# Designing a minibinder for a DUF6452 family protein

A site built largely from β-strand poses a problem in two layers. Its backbone needs hydrogen-bond partners, while its side chains, here a mixture of hydrophobic and charged groups, need neighbors of suitable size and chemistry. The target was a DUF6452 family protein from Profundicola chukchiensis, and the binder had 63 residues. All structures and binding effects described here were computed, not measured.

Target sequence: MKYFIFILSVLTLLASCEEDDICLDGKTPQLYLKFQNQTPASEGRMDSLIVYRKEANGNFEMILAKAQLNAIDSAKVSLRIDEVNQTELILTTRRNEPALYDTLRINYDRNVVYGSKACGYKVNYIQTEYNITQQFFVDKEELDTNITNEEAPHLLLYY

Starting binder: DEKLVKEYEFDKNEYSEIYVEMEDDNFVAYVNGKKMIFSKSEYSLAEVFLKDGKFKLQLYKNQ

Backbone model:
């Protein structure tokens, strides 16, 4: 009788020990980019990607640098979390070649919701509008204008 | 006006993907899923690329 109550108490404690210590779920979603080659003359390979984000001080800072032996087909990048309605990104395959830089401007409404105890509040980005220059990228397809999770790509960029 | 201060090389035969993300006060490099952490107090820029059959991870400091 007393051992059954003890075992039940231990099982309850085990069930309550969880992710409150670290932020794993309920985070602000990243923009999920997908890339697809459309111009076969270049062998259709993008093996390097650098992303800069314009910060509150007006400077662009590197937020992602990626190299992949096979063509890069996706990337996830963080939008601004402060009280602005635009994130401006520079995407490039070559550092120090500004003629090949593309500027991606993402305009949105912020929807601030409770994420989790460990993460606090998160920002969802709704009614998103995507505008990109066409120096390296040649077209886009808007797959989801609501950036609320990272389960599927939001924006497809053709090169 | 950045000076290269540290470089890592990874053979393309052993590695297929390297990327660096900015997280808080760090550059966090993922080398086939393993983390390497570099403080932004020590480095101002991180770069990754493929050259001559090797992945290069380069860390720079402002002069």
């Amino acid at each position: 009788m007393k051992y059954f109550i003890f075992i039940l108490s231990v099982l309850t404690l085990l069930a309550s020990c969880e992710e409150d210590d670290i932020c794993l779920d309920g985070k602000t979603p990243q923009l999920y980019l997908k890339f697809q080659n459309q111009t076969p003359a270049s062998e259709g390979r993008m093996d390097s990607l650098i992303v800069y984000r314009k910060e509150a001080n007006g400077n662009f800072e590197m937020i992602l640098a990626k190299a992949q032996l096979n063509a890069i087909d996706s990337a996830k990048v963080s939008l601004r979390i402060d009280e602005v309605n635009q994130t401006e990104l520079i995407l490039t395959t070559r550092r120090n070649e500004p003629a090949l830089y593309d500027t991606l401007r993402i305009n949105y409404d912020r929807n601030v919701v409770y994420g989790s105890k460990a993460c606090g509040y998160k920002v969802n980005y709704i009614q998103t509008e995507y505008n990109i220059t066409q120096q390296f990228f040649v077209d886009k397809e808007e797959l989801d204008t609501n950036i609320t999770n990272e389960e599927a790509p939001h924006l497809l960029l053709y090169y | 006006d950045e000076k290269l201060v540290k470089e890592y090389e990874f053979d393309k035969n052993e590695y297929s993907e390297i990327y660096v993300e900015m997280e808080d006060d760090n550059f966090v490099a993922y080398v086939n899923g393993k983390k390497m952490i570099f403080s932004k107090s020590e480095y101002s820029l991180a770069e990754v690329f493929l050259k001559d059959g090797k992945f290069k991870l380069q860390l720079y400091k402002n002069q």

At the start, the binder's second strand paired with the target, backbone to backbone. Binder S16, I18, V20 and M22 hydrogen-bonded to target L69, A67, A65 and I63, respectively. Each trial altered the working design, meaning the best one so far, and was compared with it. Substitutions always refer to the binder.

## The paired strand and its neighbors

Trial 1, M22S, was predicted to leave the binder less able to bind the target. Methionine had packed against target I63 beside their backbone hydrogen bond. With serine, no reliable binding pose emerged, so the cause could not be traced to a contact. Methionine stayed.

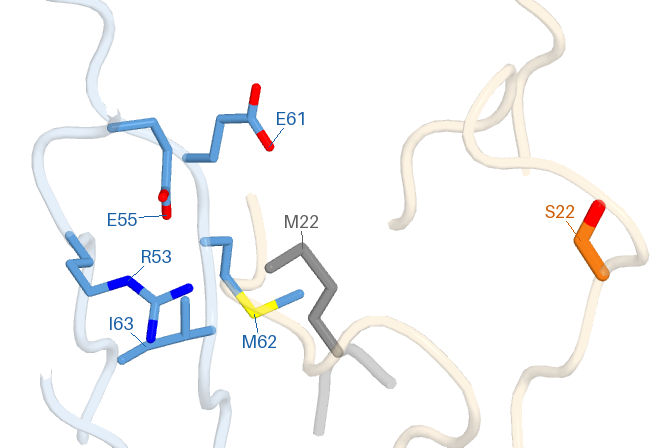
M22S laid onto the earlier pose near target E61, M62 and I63, with the old side chain gray, the new one orange and target residues blue. These views use one predicted model apiece and draw its polar contacts as dashes; the text counts only contacts that most of the models share.

In trial 2, once Y19E was introduced, the model gave a tighter binder. Tyrosine on the paired strand had rested against target K66. Glutamate formed a salt bridge with that lysine and also touched L64, while binder E17 left K66. Either the charge or the slimmer shape could have helped. Y19E entered the working design.

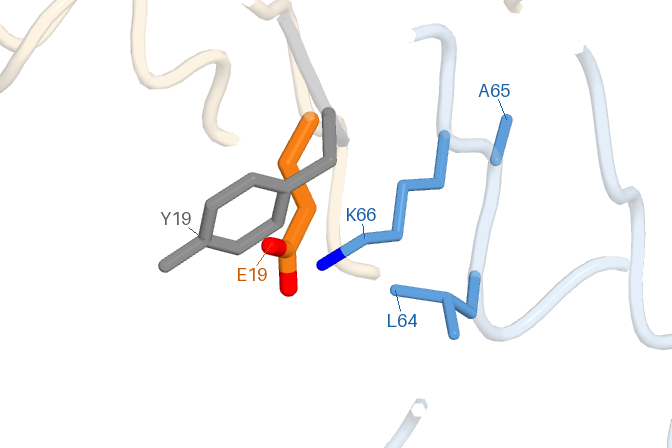
Y19E beside target L64, A65 and K66.

Trial 3 tested V48A, and predicted binding was preserved. Valine, on the fifth strand, had covered target A65, K66 and A67, whereas alanine only grazed A65 and A67. Binder I18 gained packing against A67, perhaps compensating. With no clear gain, valine was retained.

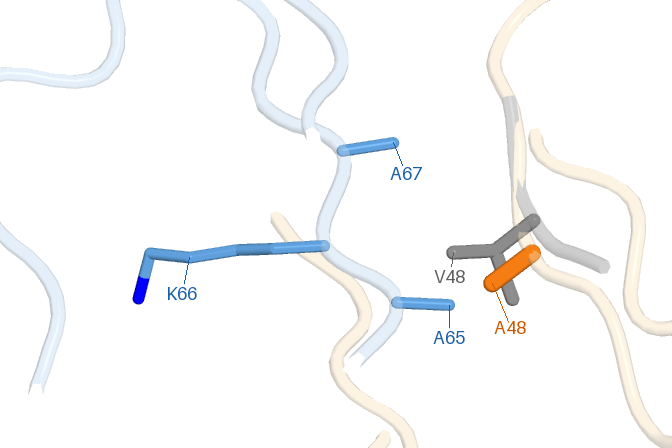
V48A beside target A65, K66 and A67.

When introduced in trial 4, I18F severely impaired modelled binding. Isoleucine had made the backbone hydrogen bond to target A67, and the variant could not be placed with confidence. A rigid aromatic ring was probably too bulky where the strands met, and it was rejected.

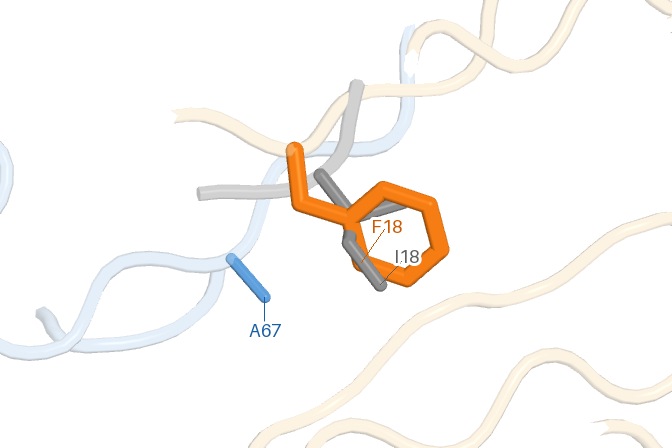
I18F laid onto the earlier pose beside target A67.

The E17R variant of trial 5 was expected to bind less well and was dropped. Both side chains lay against target Q68 from the paired strand, but the salt bridge between binder E19 and target K66 disappeared. A positive charge so near that lysine may have been unfavorable.

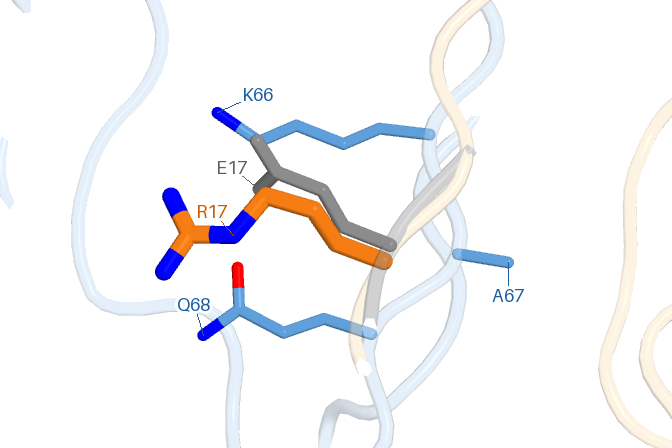
E17R beside target K66, A67 and Q68.

With E19M in trial 6, the binder became neither tighter nor weaker in the prediction. Methionine gave up the salt bridge but packed against both target L64 and K66. Charge therefore seemed dispensable here, and a flexible chain reaching both residues may have been what glutamate and methionine offered over tyrosine. Glutamate remained.

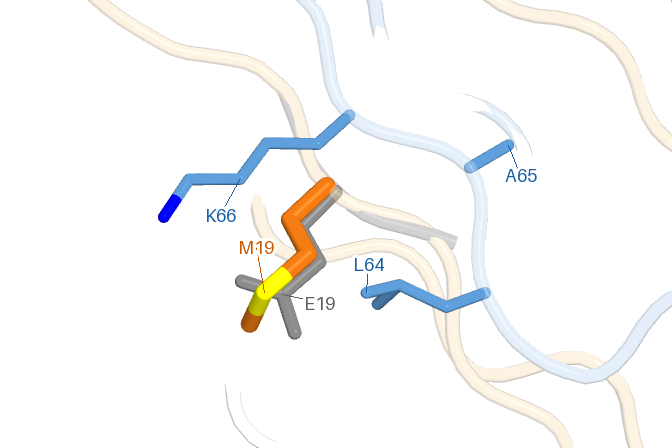
E19M beside target L64, A65 and K66.

Trial 7 returned to M22S, and computed binding was greatly enhanced. Serine kept both the backbone hydrogen bond and the packing with target I63, while binder K40 lost its salt bridge to target E61. These contacts did not explain the gain. The only sequence difference from trial 1 was Y19E, a reminder that a substitution's effect can depend on its background. M22S was carried forward.

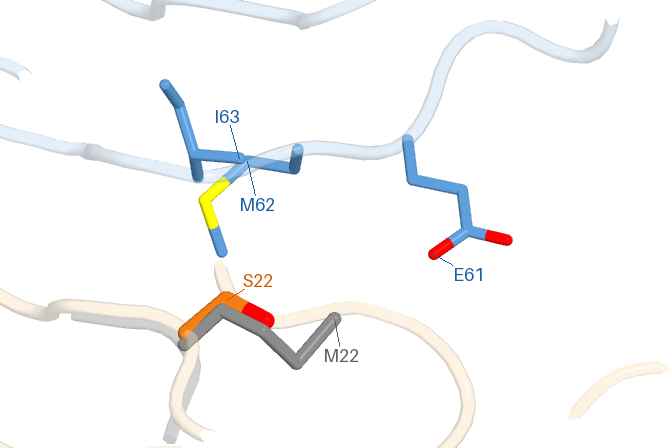
M22S beside target E61, M62 and I63.

## Around target A67, Q68 and L69

In trial 8, F55H sharply impaired predicted binding and was discarded. Phenylalanine, on the sixth strand, had spread across target A67, Q68 and L69, and the histidine variant had no dependable pose. A smaller, more polar ring was probably a poor cover for this largely nonpolar patch.

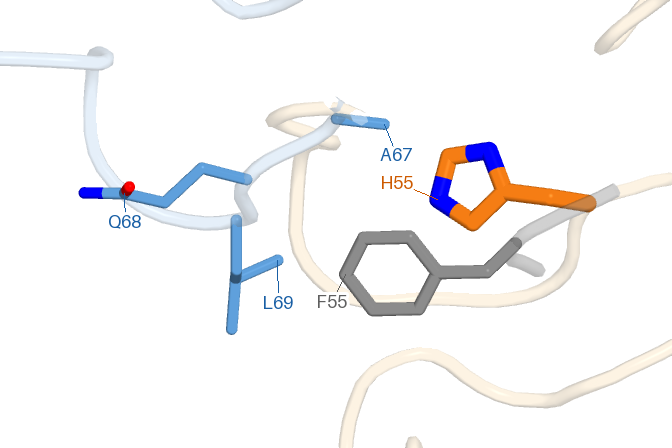
F55H laid onto the earlier pose beside target A67, Q68 and L69.

Trial 9, I18V, was thought to leave the binder better able to bind. The backbone hydrogen bond to target A67 survived, although binder V48 lost its packing on A67 and binder L45 left target R95. Together with I18F, this suggested limited room at position 18. Valine, one carbon smaller than isoleucine and equally suited to a strand, was adopted.

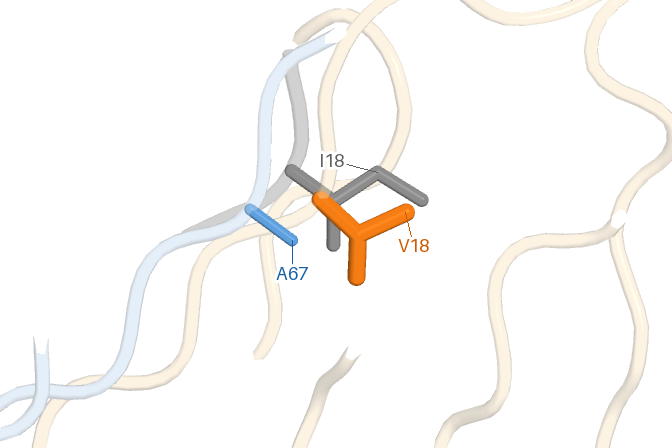
I18V beside target A67.

Once K12A was introduced in trial 10, the binder was predicted to be much weaker. This loop lysine had lain against target L69, and without it the complex could not be modelled confidently. Lysine's long hydrocarbon stem can cover a leucine, and alanine presumably fell short. Lysine was kept.

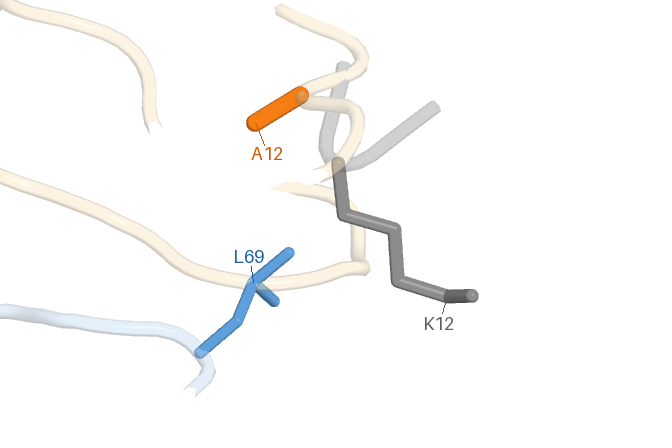
K12A laid onto the earlier pose beside target L69.

## Along the binder's first, second and sixth strands

Trial 11 made E7R, and modelled binding was essentially unchanged. Neither side chain at this first-strand position held a steady contact with the target, which probably explained why reversing the charge mattered so little. The substitution was not kept.

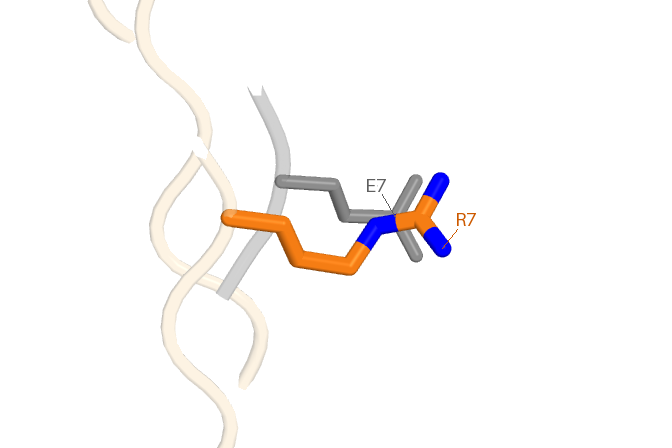
E7R, with no target residue close enough to draw.

In trial 12, E7R/E21V had no appreciable effect on predicted binding. Position 7 remained away from the target. On the paired strand, valine only brushed target I63 and L64, as glutamate had, and binder L45 regained contact with target R95. The working design stood.

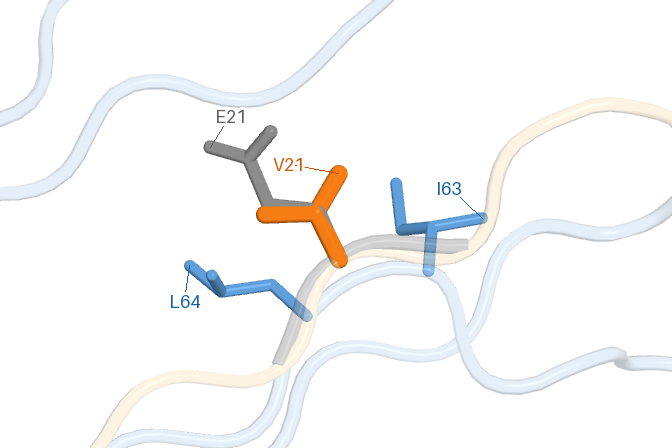
E21V beside target I63 and L64.

The Q58D variant of trial 13 was computed to bind less well and was set aside. Neither glutamine nor aspartate at this sixth-strand position touched the target steadily, so the contacts offered no explanation. Aspartate generally favors strands less than glutamine does, which may have carried a cost.

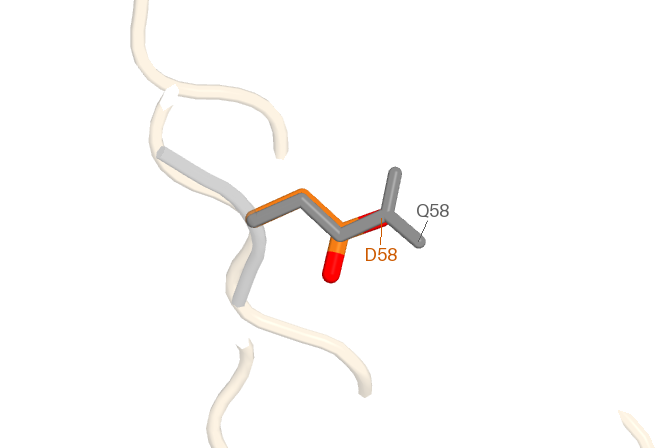
Q58D, with no target residue close enough to draw.

## The surface spanning target M62 and R95

With V20L in trial 14, the binder became weaker in the model. Leucine kept the backbone hydrogen bond to target A65 and reached M62, but binder F27 lost its own packing on M62. The longer side chain may simply have displaced a useful neighbor. Valine stayed.

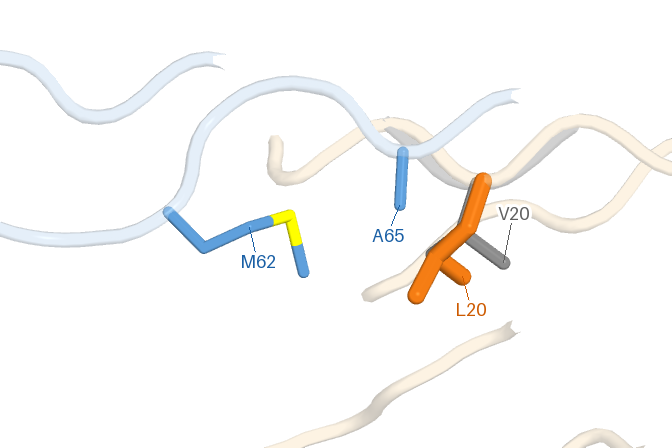
V20L beside target M62 and A65.

Trial 15 combined V48A/F49Y on the fifth strand, and predicted binding was greatly diminished. Alanine loosened the packing that valine had made with target A65 and K66. Tyrosine skimmed target S48 and A67, where phenylalanine had skimmed only A67. Since V48A had been tolerated earlier, the added hydroxyl was a suspect, but the background had changed and F49Y was never tested alone. Both were rejected.

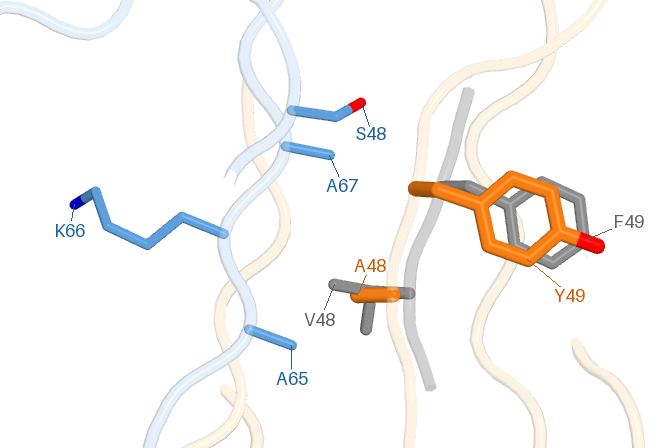
V48A/F49Y beside target S48, A65, K66 and A67.

When introduced in trial 16, E21V/E47T improved modelled binding. Position 21 still made only glancing contact with target I63 and L64. On the fifth strand, threonine surrendered glutamate's packing and salt bridge with target R95 and lay lightly against I50, A65 and R95. Binder L45 gained packing on target M62, and binder V48 on A67. Closer nonpolar contact may have outweighed the lost charge pair, though neither substitution was isolated. Both were kept.

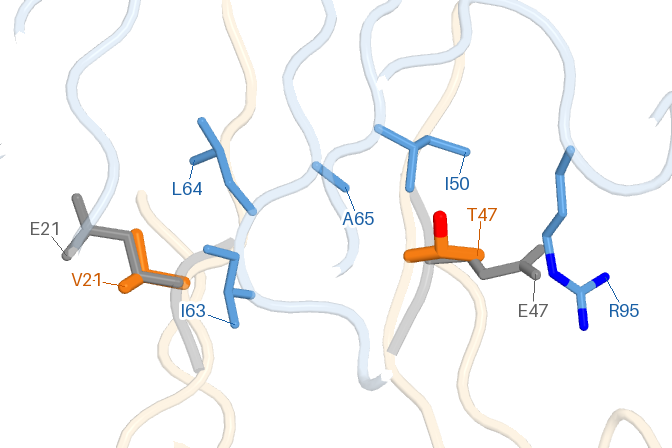
E21V/E47T beside target I50, I63, L64, A65 and R95.

Trial 17, S44D/K51E/Q58D, was predicted to leave the binder better able to bind. Position 44, on the fifth strand, stayed clear of the target. Positions 51 and 58 had also lacked steady contacts, but now E51 packed against target R95, and both E51 and D58 formed salt bridges with it, while binder E2 lost its own. Binder S16, T47 and F49 gained packing on target L69, I50 and S48, respectively.

Q58D alone had been unfavorable. Replacing the positive K51 may have let the arginine settle between acidic partners, but no single substitution could be credited. All three were kept.

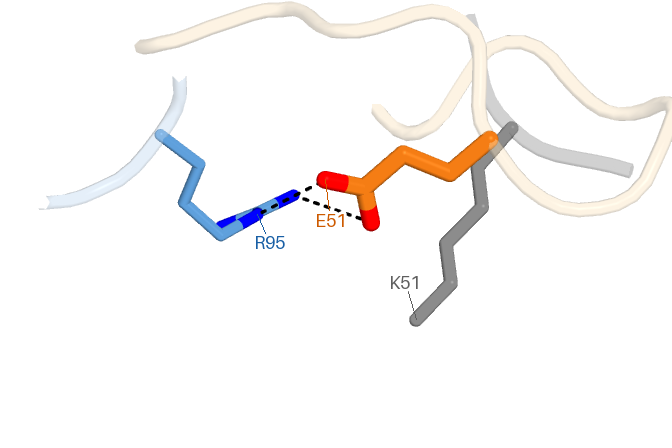
K51E beside target R95.

## What this target wants from a binder

The best design overall carried I18V/Y19E/E21V/M22S/S44D/E47T/K51E/Q58D. It was predicted to bind far better than the starting design, with a confidently modelled interface.

Final binder: DEKLVKEYEFDKNEYSEVEVVSEDDNFVAYVNGKKMIFSKSEYDLATVFLEDGKFKLDLYKNQ

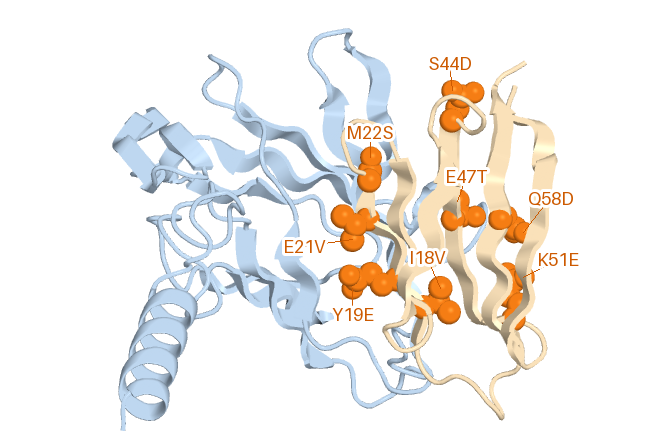
The whole final complex, with the target pale blue, the binder pale orange and side chains that differ from the start as orange spheres.

The predictions favored a binder strand paired with target I63, A65, A67 and L69 through the backbone of positions 22, 20, 18 and 16. Compact side chains suited that strand: valine at 18 and 20, and serine at 22 once E19 was present. At position 19, a flexible glutamate or methionine reaching target L64 and K66 was preferred.

Around the strand, the favored design covered target L69 with the long K12, L50 and the nonpolar ring of F55. Binder F27 and L45 met target M62, V48 lay over A65 to A67, and T47 and F49 met I50. Acidic E51 and D58 paired with target R95, although their benefit was seen only as part of a combined change.

The predictions argued against extra bulk at 18 or 20, arginine at 17, alanine at 12, histidine at 55, the V48A/F49Y pair, and aspartate at 58 on its own.